# Shaping a minibinder for a carbamoyl phosphate synthase domain

A phenylalanine on a target helix offers its aromatic ring at this site on the MGS-like domain of the carbamoyl phosphate synthase large chain from Methanocorpusculum labreanum.

Target sequence: NTIPLKGNVFISVTNDQKTEILPIARKLYDLGFSLYGTEGTVKFLAQNDIPMNLVRKVQEGSPNILDMIRALDVHLLINTPGDKNARADHLQIMRASIDYSIPYITTIFGAEAAVQAIESMKTNTITVEPLSHYHS

Starting binder, 85 residues: DRREAIKRFFKELAKQNPELSDVFKALAEGKTIKKEDEPKLLEWAKQNKHKFTREQKELLLEAIFVGNMQYMYIYIKVQKILFID

Folding the sequences together gives this model.
């Protein structure tokens, strides 16, 4: 019921946001997440030394991202649709993510906030003493 | 920046909705919503979703996300209300 601190993250972003998603994806990878994405995103991040697993778009057949959601094989989704076809898949993905209680983030700013929160929560989980002890 | 836009958005919502002022002030500051206030937020979202652009709905979700990450159910419920229902 909390944001995941480990597991599988699906990332698919429109072309004009690929440079913005790069530092976010790198942090997720460095934090130990396994990354999954659609072809364009996978190719871009691979060119930047971030390994990702390829997942089919909804329209490309099975297995696809909806199958991963239904199998609970994805724990966080970051999807920023840019065109009409991507928007149609977006609604199917959002409905499935809601039905299976998987967080579905649709903006770069949201993805950045998620990464910052995950970093913070992993730091606080390691620290036994509350940070308020040091912030008087 | 984006954080300041969120603060301005929620401060205006608090002004326009005095009965939920504490909820919107908490969201503006990235704070967790009290459990007893969750139904008020959900009902408000149901009644007011038509008033907001997609971008404004995303600002609302982002603020809920930041303040309530340990309790993702409220984020998911509001997302359903704003975009599915």
């Amino acid at each position: 019921n909390t944001i995941p601190l480990k597991g599988n993250v699906f990332i698919s972003v429109t072309n004009d946001q690929k440079t913005e998603i790069l530092p976010i994806a790198r942090k997720l990878y460095d934090l130990g997440f396994s990354l999954y994405g659609t072809e364009g995103t996978v190719k871009f991040l691979a060119q930047n030394d971030i390994p990702m697993n390829l997942v089919r778009k909804v329209q490309e057949g099975s297995p696809n991202i909806l199958d991963m959601i239904r199998a609970l094989d994805v724990h966080l989704l970051i999807n920023t649709p840019g065109d009409k076809n991507a928007r149609a898949d977006h609604l199917q993905i959002m409905r499935a993510s809601i039905d299976y209680s998987i967080p579905y983030i649709t903006t770069i700013f949201g993805a950045e906030a998620a990464v910052q929160a995950i970093e913070s929560m992993k730091t606080n989980t390691i620290t036994v003493e509350p940070l308020s002890h040091y912030h008087s | 920046d984006r954080r300041e836009a969120i603060k301005r958005f929620f401060k205006e919502l608090a002004k326009q909705n005095p009965e939920l002022s504490d909820v919107f002030k908490a969201l503006a500051e990235g704070k967790t919503i009290k459990k007893e206030d969750e139904p008020k937020l959900l009902e408000w979202a149901k009644q007011n979703k038509h008033k907001f652009t997609r971008e404004q709905k995303e600002l609302l979700l982002e603020a809920i996300f930041v303040g309530n990450m340990q309790y993702m159910y409220i984020y998911i419920k509001v997302q359903k209300i704003l975009f599915i229902d």

Nothing here is measured: every structure and effect on binding is a model's prediction. Each round alters the current lead, the best design so far.

## E58A

Binder E58, in helix 4, rests against target T107. Is E58A likely to hurt the interaction?

Yes, predicted binding falls sharply, and the starting design stays. No reliable complex emerges, but alanine may be too short to support this polar spot.

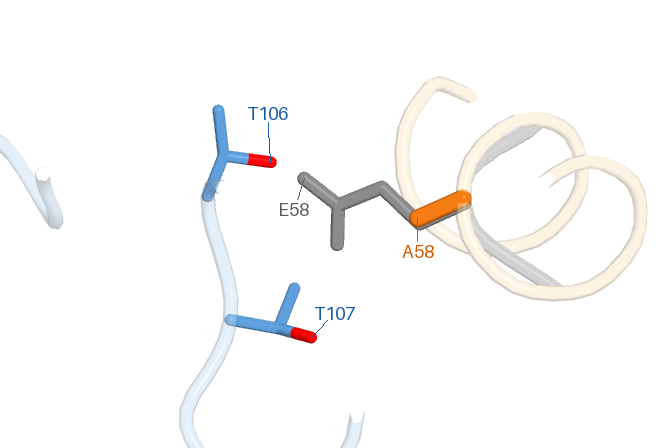
E58A, overlaid on the earlier pose near target T106 and T107, with the old side chain gray, the new orange and target residues blue. Here and below, any dashes link polar atoms that lie close in one sampled model; the text goes by what most predictions agree on, which may be fewer bonds.

## R3K and I84F

Binder R3 has no steady partner, while I84 meets target M94, R95 and I98. What do R3K and I84F do to affinity?

They raise predicted affinity, and both are kept. K3 reaches target F109, and F84 adds target L91. The ring plausibly covers more hydrophobic surface, though either change could be responsible.

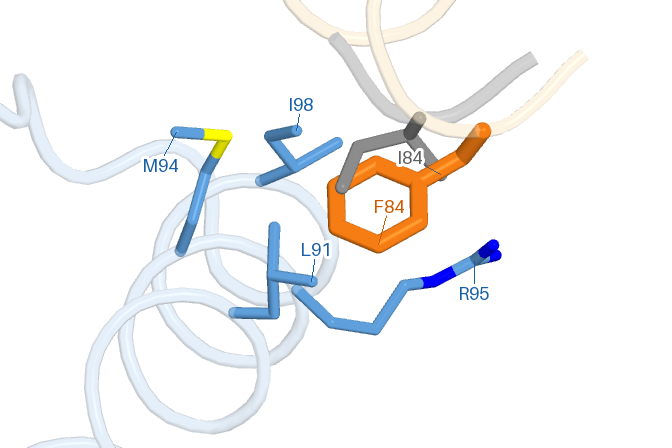
I84F beside target L91, M94, R95 and I98.

## R54E and F84Y

Binder R54 sits near the similarly charged target R87; F84 lies along the helix bearing target L91. How do R54E and F84Y rate?

Very harmful, most likely, and both are dropped. The model cannot place the binder reliably. Charge reversal ought to relieve repulsion, but it or the added hydroxyl may disturb something else.

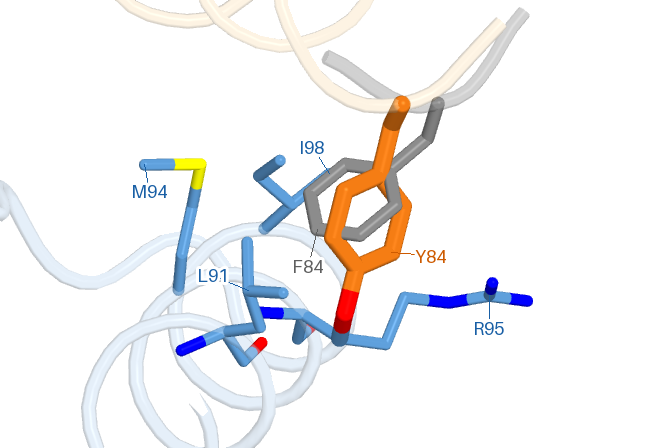
F84Y beside target L91, M94, R95 and I98.

## F84W

Binder F84 covers target L91, M94, R95 and I98. Should F84W bind worse than the current lead?

Yes, far worse by prediction, so phenylalanine stays. No dependable arrangement is found; the larger ring may not fit.

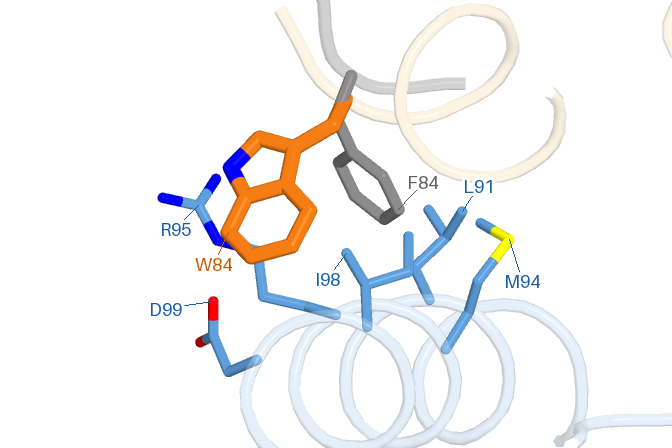
F84W among target L91, M94, R95, I98 and D99.

## Q70L

Binder loop residue Q70 grazes target N1, T2 and M121. How would the binder fare with Q70L?

Likely worse, so glutamine stays. L70 only brushes target N1 and T2, and binder M69 loses target A114. Leucine apparently finds little to bury itself against.

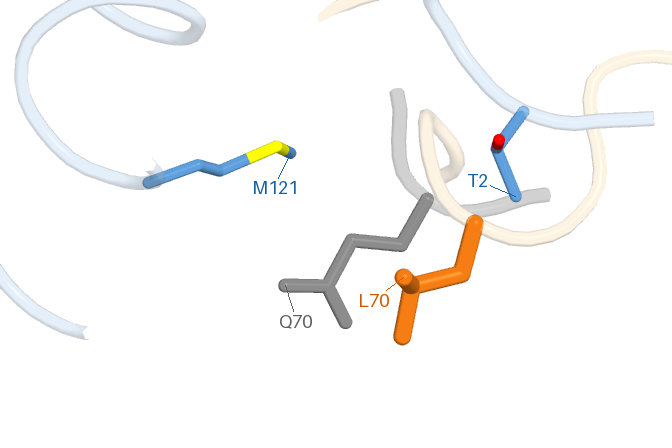
Q70L near target T2 and M121.

## Y73G

Binder Y73, in helix 5, makes glancing contact with target N1. Which binds more strongly, Y73G or the current lead?

The variant is predicted to be far stronger and takes over. G73 hydrogen-bonds to target N1 through its backbone. Removing the ring may let the target's terminus approach.

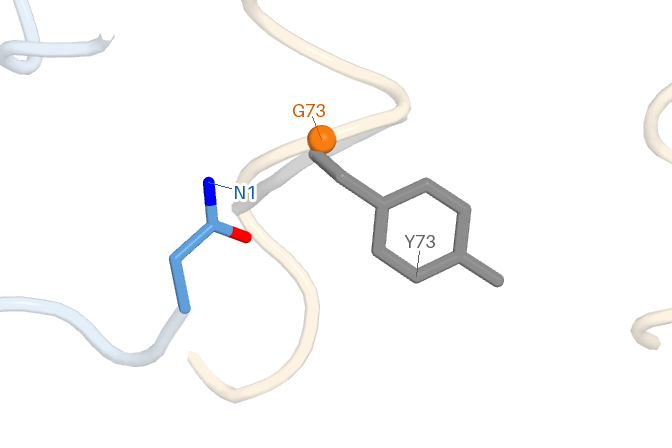
Y73G beside target N1.

## Q79I

Binder Q79 touches target M94 and Y104, hydrogen-bonding to the latter's backbone. Is Q79I likely to hurt?

Yes, severely in the model, and it is discarded. No trustworthy complex results. Isoleucine's side chain cannot make that hydrogen bond, a plausible cause.

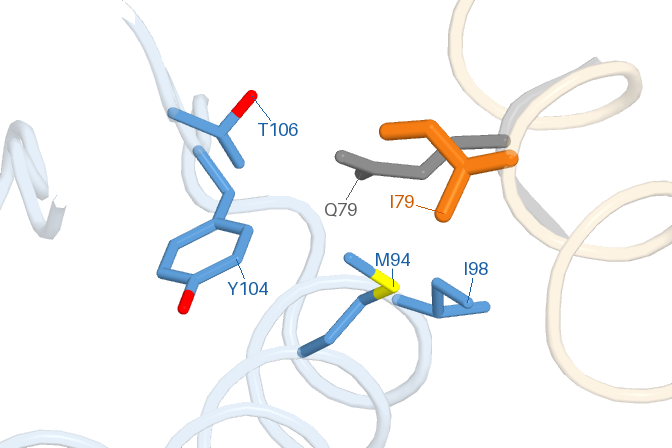
Q79I near target M94, I98, Y104 and T106.

## R2W and F65M

Binder R2 leans on target F109, and F65 on target I3, I105 and A114. What do R2W and F65M do to affinity?

They reduce predicted affinity, and neither stays. W2 retains target F109, but binder K3 and I6 lose it, perhaps displaced by tryptophan. M65 meets target I105 and G110. The two effects cannot be separated.

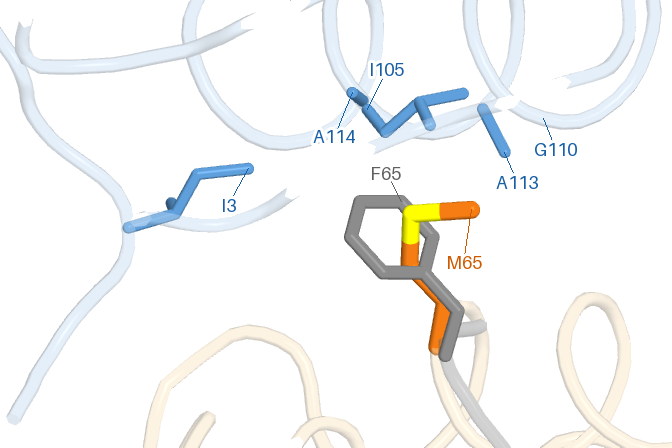
F65M among target I3, I105, G110, A113 and A114.

## R2L

Binder R2, in helix 1, lies against target F109. How does R2L rate?

Very harmful, the model predicts, so arginine stays. L2 still touches F109, while binder M72 loses target I3 and Q70 gains target M121. These contacts do not explain so large a drop.

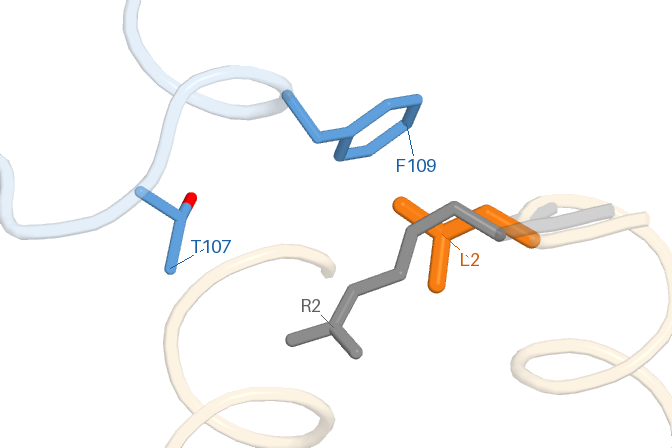
R2L near target T107 and F109.

## F65Y

Binder F65 nestles against target I3, I105 and A114. Should F65Y bind worse than the current lead?

Yes, much worse by prediction, and it is dropped. Y65 keeps target I105 and hydrogen-bonds to the G110 backbone, but leaves I3 and A114. Satisfying the hydroxyl may pull the ring from its nonpolar seat.

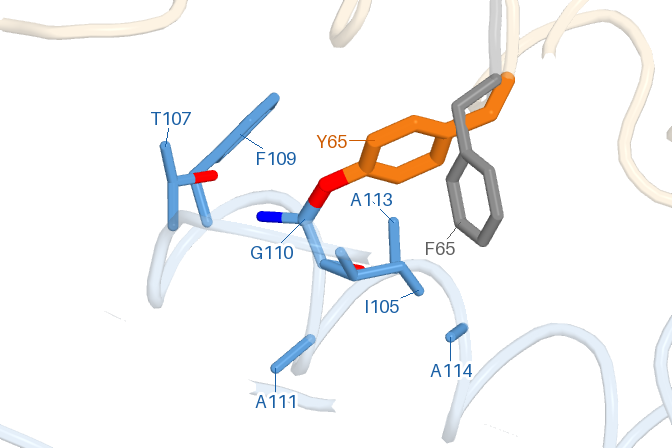
F65Y among target I105, G110, A113 and A114.

## F65I and F83Y

Binder F65 contacts target I3, I105 and A114, and F83 contacts target M94. How would the binder fare with F65I and F83Y?

Likely better, and both carry forward. I65 fits against target I105, G110, A113 and A114, while Y83 retains M94. A compact branched side chain may suit this glycine- and alanine-lined surface, although neither change is tested alone.

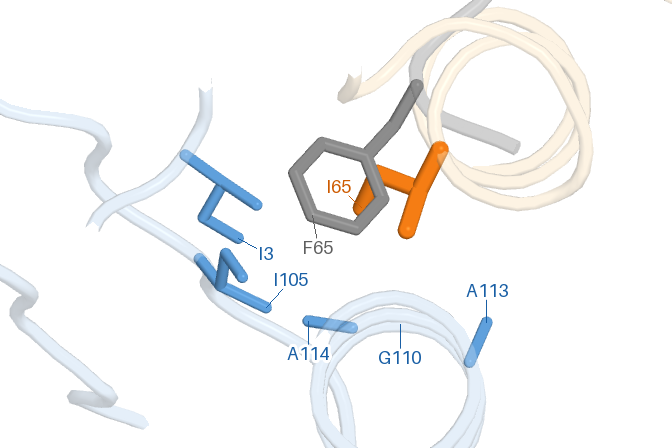
F65I among target I3, I105, G110, A113 and A114.

## E62V and M69L

Binder E62 hydrogen-bonds to target T107 and touches F109; M69 pairs backbones with target I3. Which binds more strongly, the current lead or E62V with M69L?

The current lead, by a wide predicted margin. V62 keeps only target F109, and L69 shifts to target A117. Both hydrogen bonds vanish, and either loss could matter.

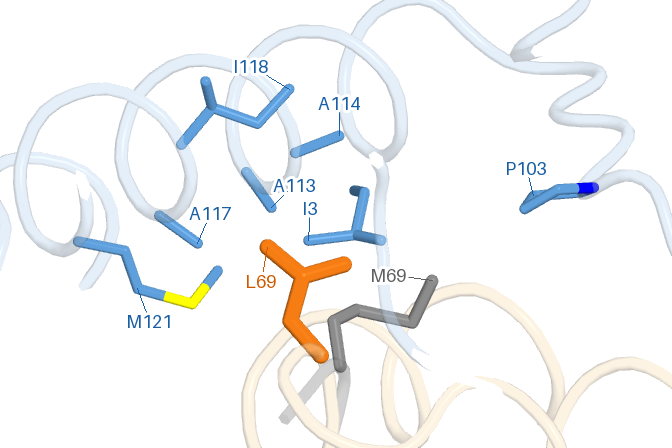
M69L near target I3, A114, A117 and M121.

## Y71H and F84Q

Binder Y71 skims target N1, while F84 spans target L91, M94, R95 and I98. Are Y71H and F84Q likely to hurt?

Yes, predicted binding weakens, and neither is kept. H71 remains peripheral, and Q84 loses target L91 and M94. Reduced hydrophobic cover is a reasonable explanation, though histidine may contribute.

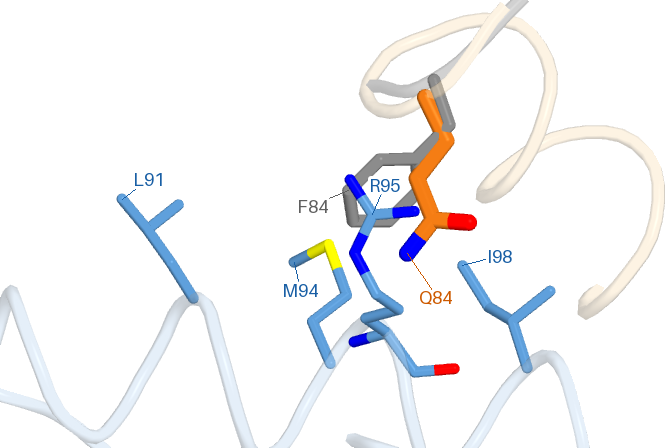
F84Q beside target L91, M94, R95 and I98.

## E62L

Binder E62 lies across target T107 and F109, hydrogen-bonding to the threonine. What does E62L do to affinity?

It greatly reduces computed affinity, so glutamate stays. Like valine, leucine keeps F109 but loses T107, suggesting that the polar tip matters. A new hydrogen bond from binder E58 to target T106 apparently cannot compensate.

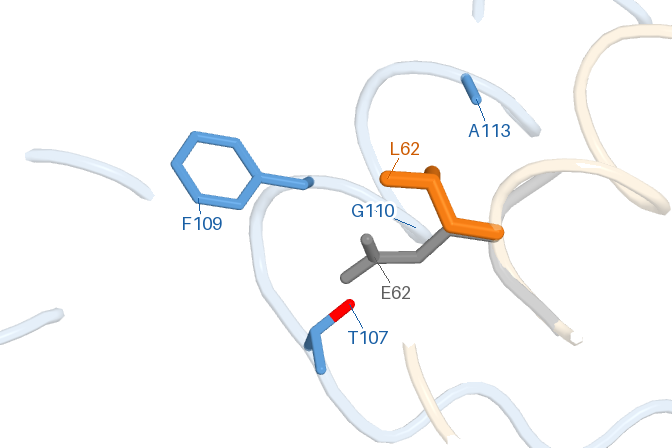
E62L near target T107, F109, G110 and A113.

## Y75D and Q79K

Binder Y75 and Q79 both hydrogen-bond to the backbone of target Y104. How do Y75D and Q79K rate?

Very harmful, most likely, and both are discarded. K79 preserves its bond and adds target I98, but D75 has no stable partner. Aspartate may be too short, and either new charge could be costly to bury.

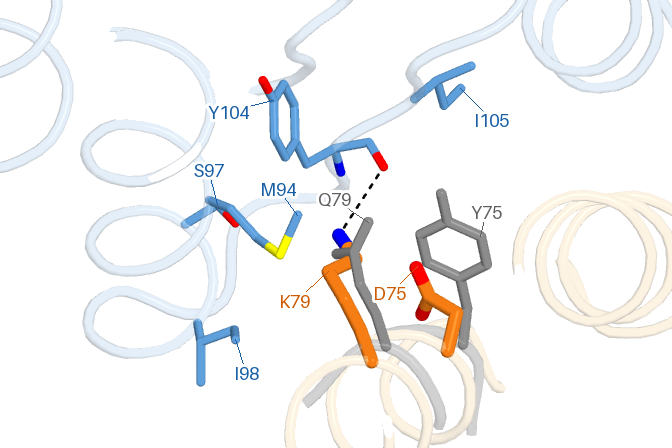
Y75D and Q79K near target M94, I98 and Y104.

## I76M and Q79N

Binder I76 touches target I98 and S101; Q79 touches target M94 and bonds to Y104. Should I76M with Q79N bind worse than the current lead?

Yes, far worse in the model, so neither stays. M76 slides toward target I102 and P103, leaving I98. N79 loses the hydrogen bond, probably because its amide sits one carbon short. Both shifts may contribute.

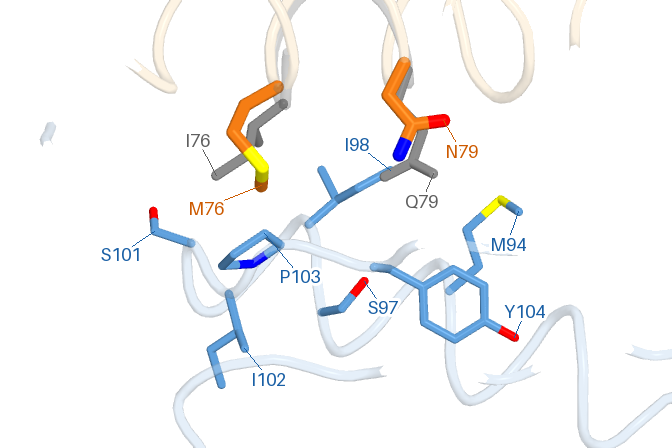
I76M and Q79N near target M94, I98, S101, P103 and Y104.

## What this target wants

The best design comes from round 11 and carries R3K, F65I, Y73G, F83Y and I84F. It is predicted to bind far better than the start, with a confidently modelled interface.

Final sequence: DRKEAIKRFFKELAKQNPELSDVFKALAEGKTIKKEDEPKLLEWAKQNKHKFTREQKELLLEAIIVGNMQYMGIYIKVQKILYFD

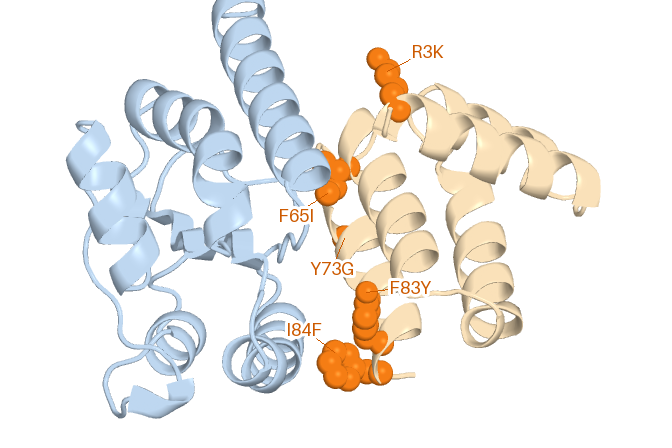
The final complex, target pale blue and binder pale orange, with side chains that differ from the start as orange spheres.

The predictions favor hydrophobic groups of fitting size: isoleucine at binder position 65 against target I105 and A114, and phenylalanine at 84 across target L91, M94 and I98, though each arrives with a second change. Binder I76 and Y83 flank the latter patch, and arginine is preferred at position 2 against target F109.

They also favor polar side chains with enough reach: binder E58 and E62 at target T107, and binder Y75 and Q79 at the target Y104 backbone. Near the target's N-terminus, they favor backbone pairing through binder M69 and M72, with glycine at 73.

They argue against shortening those polar side chains or making them hydrophobic, and against tyrosine at 65, tryptophan at 84, and leucine at 2 or 70.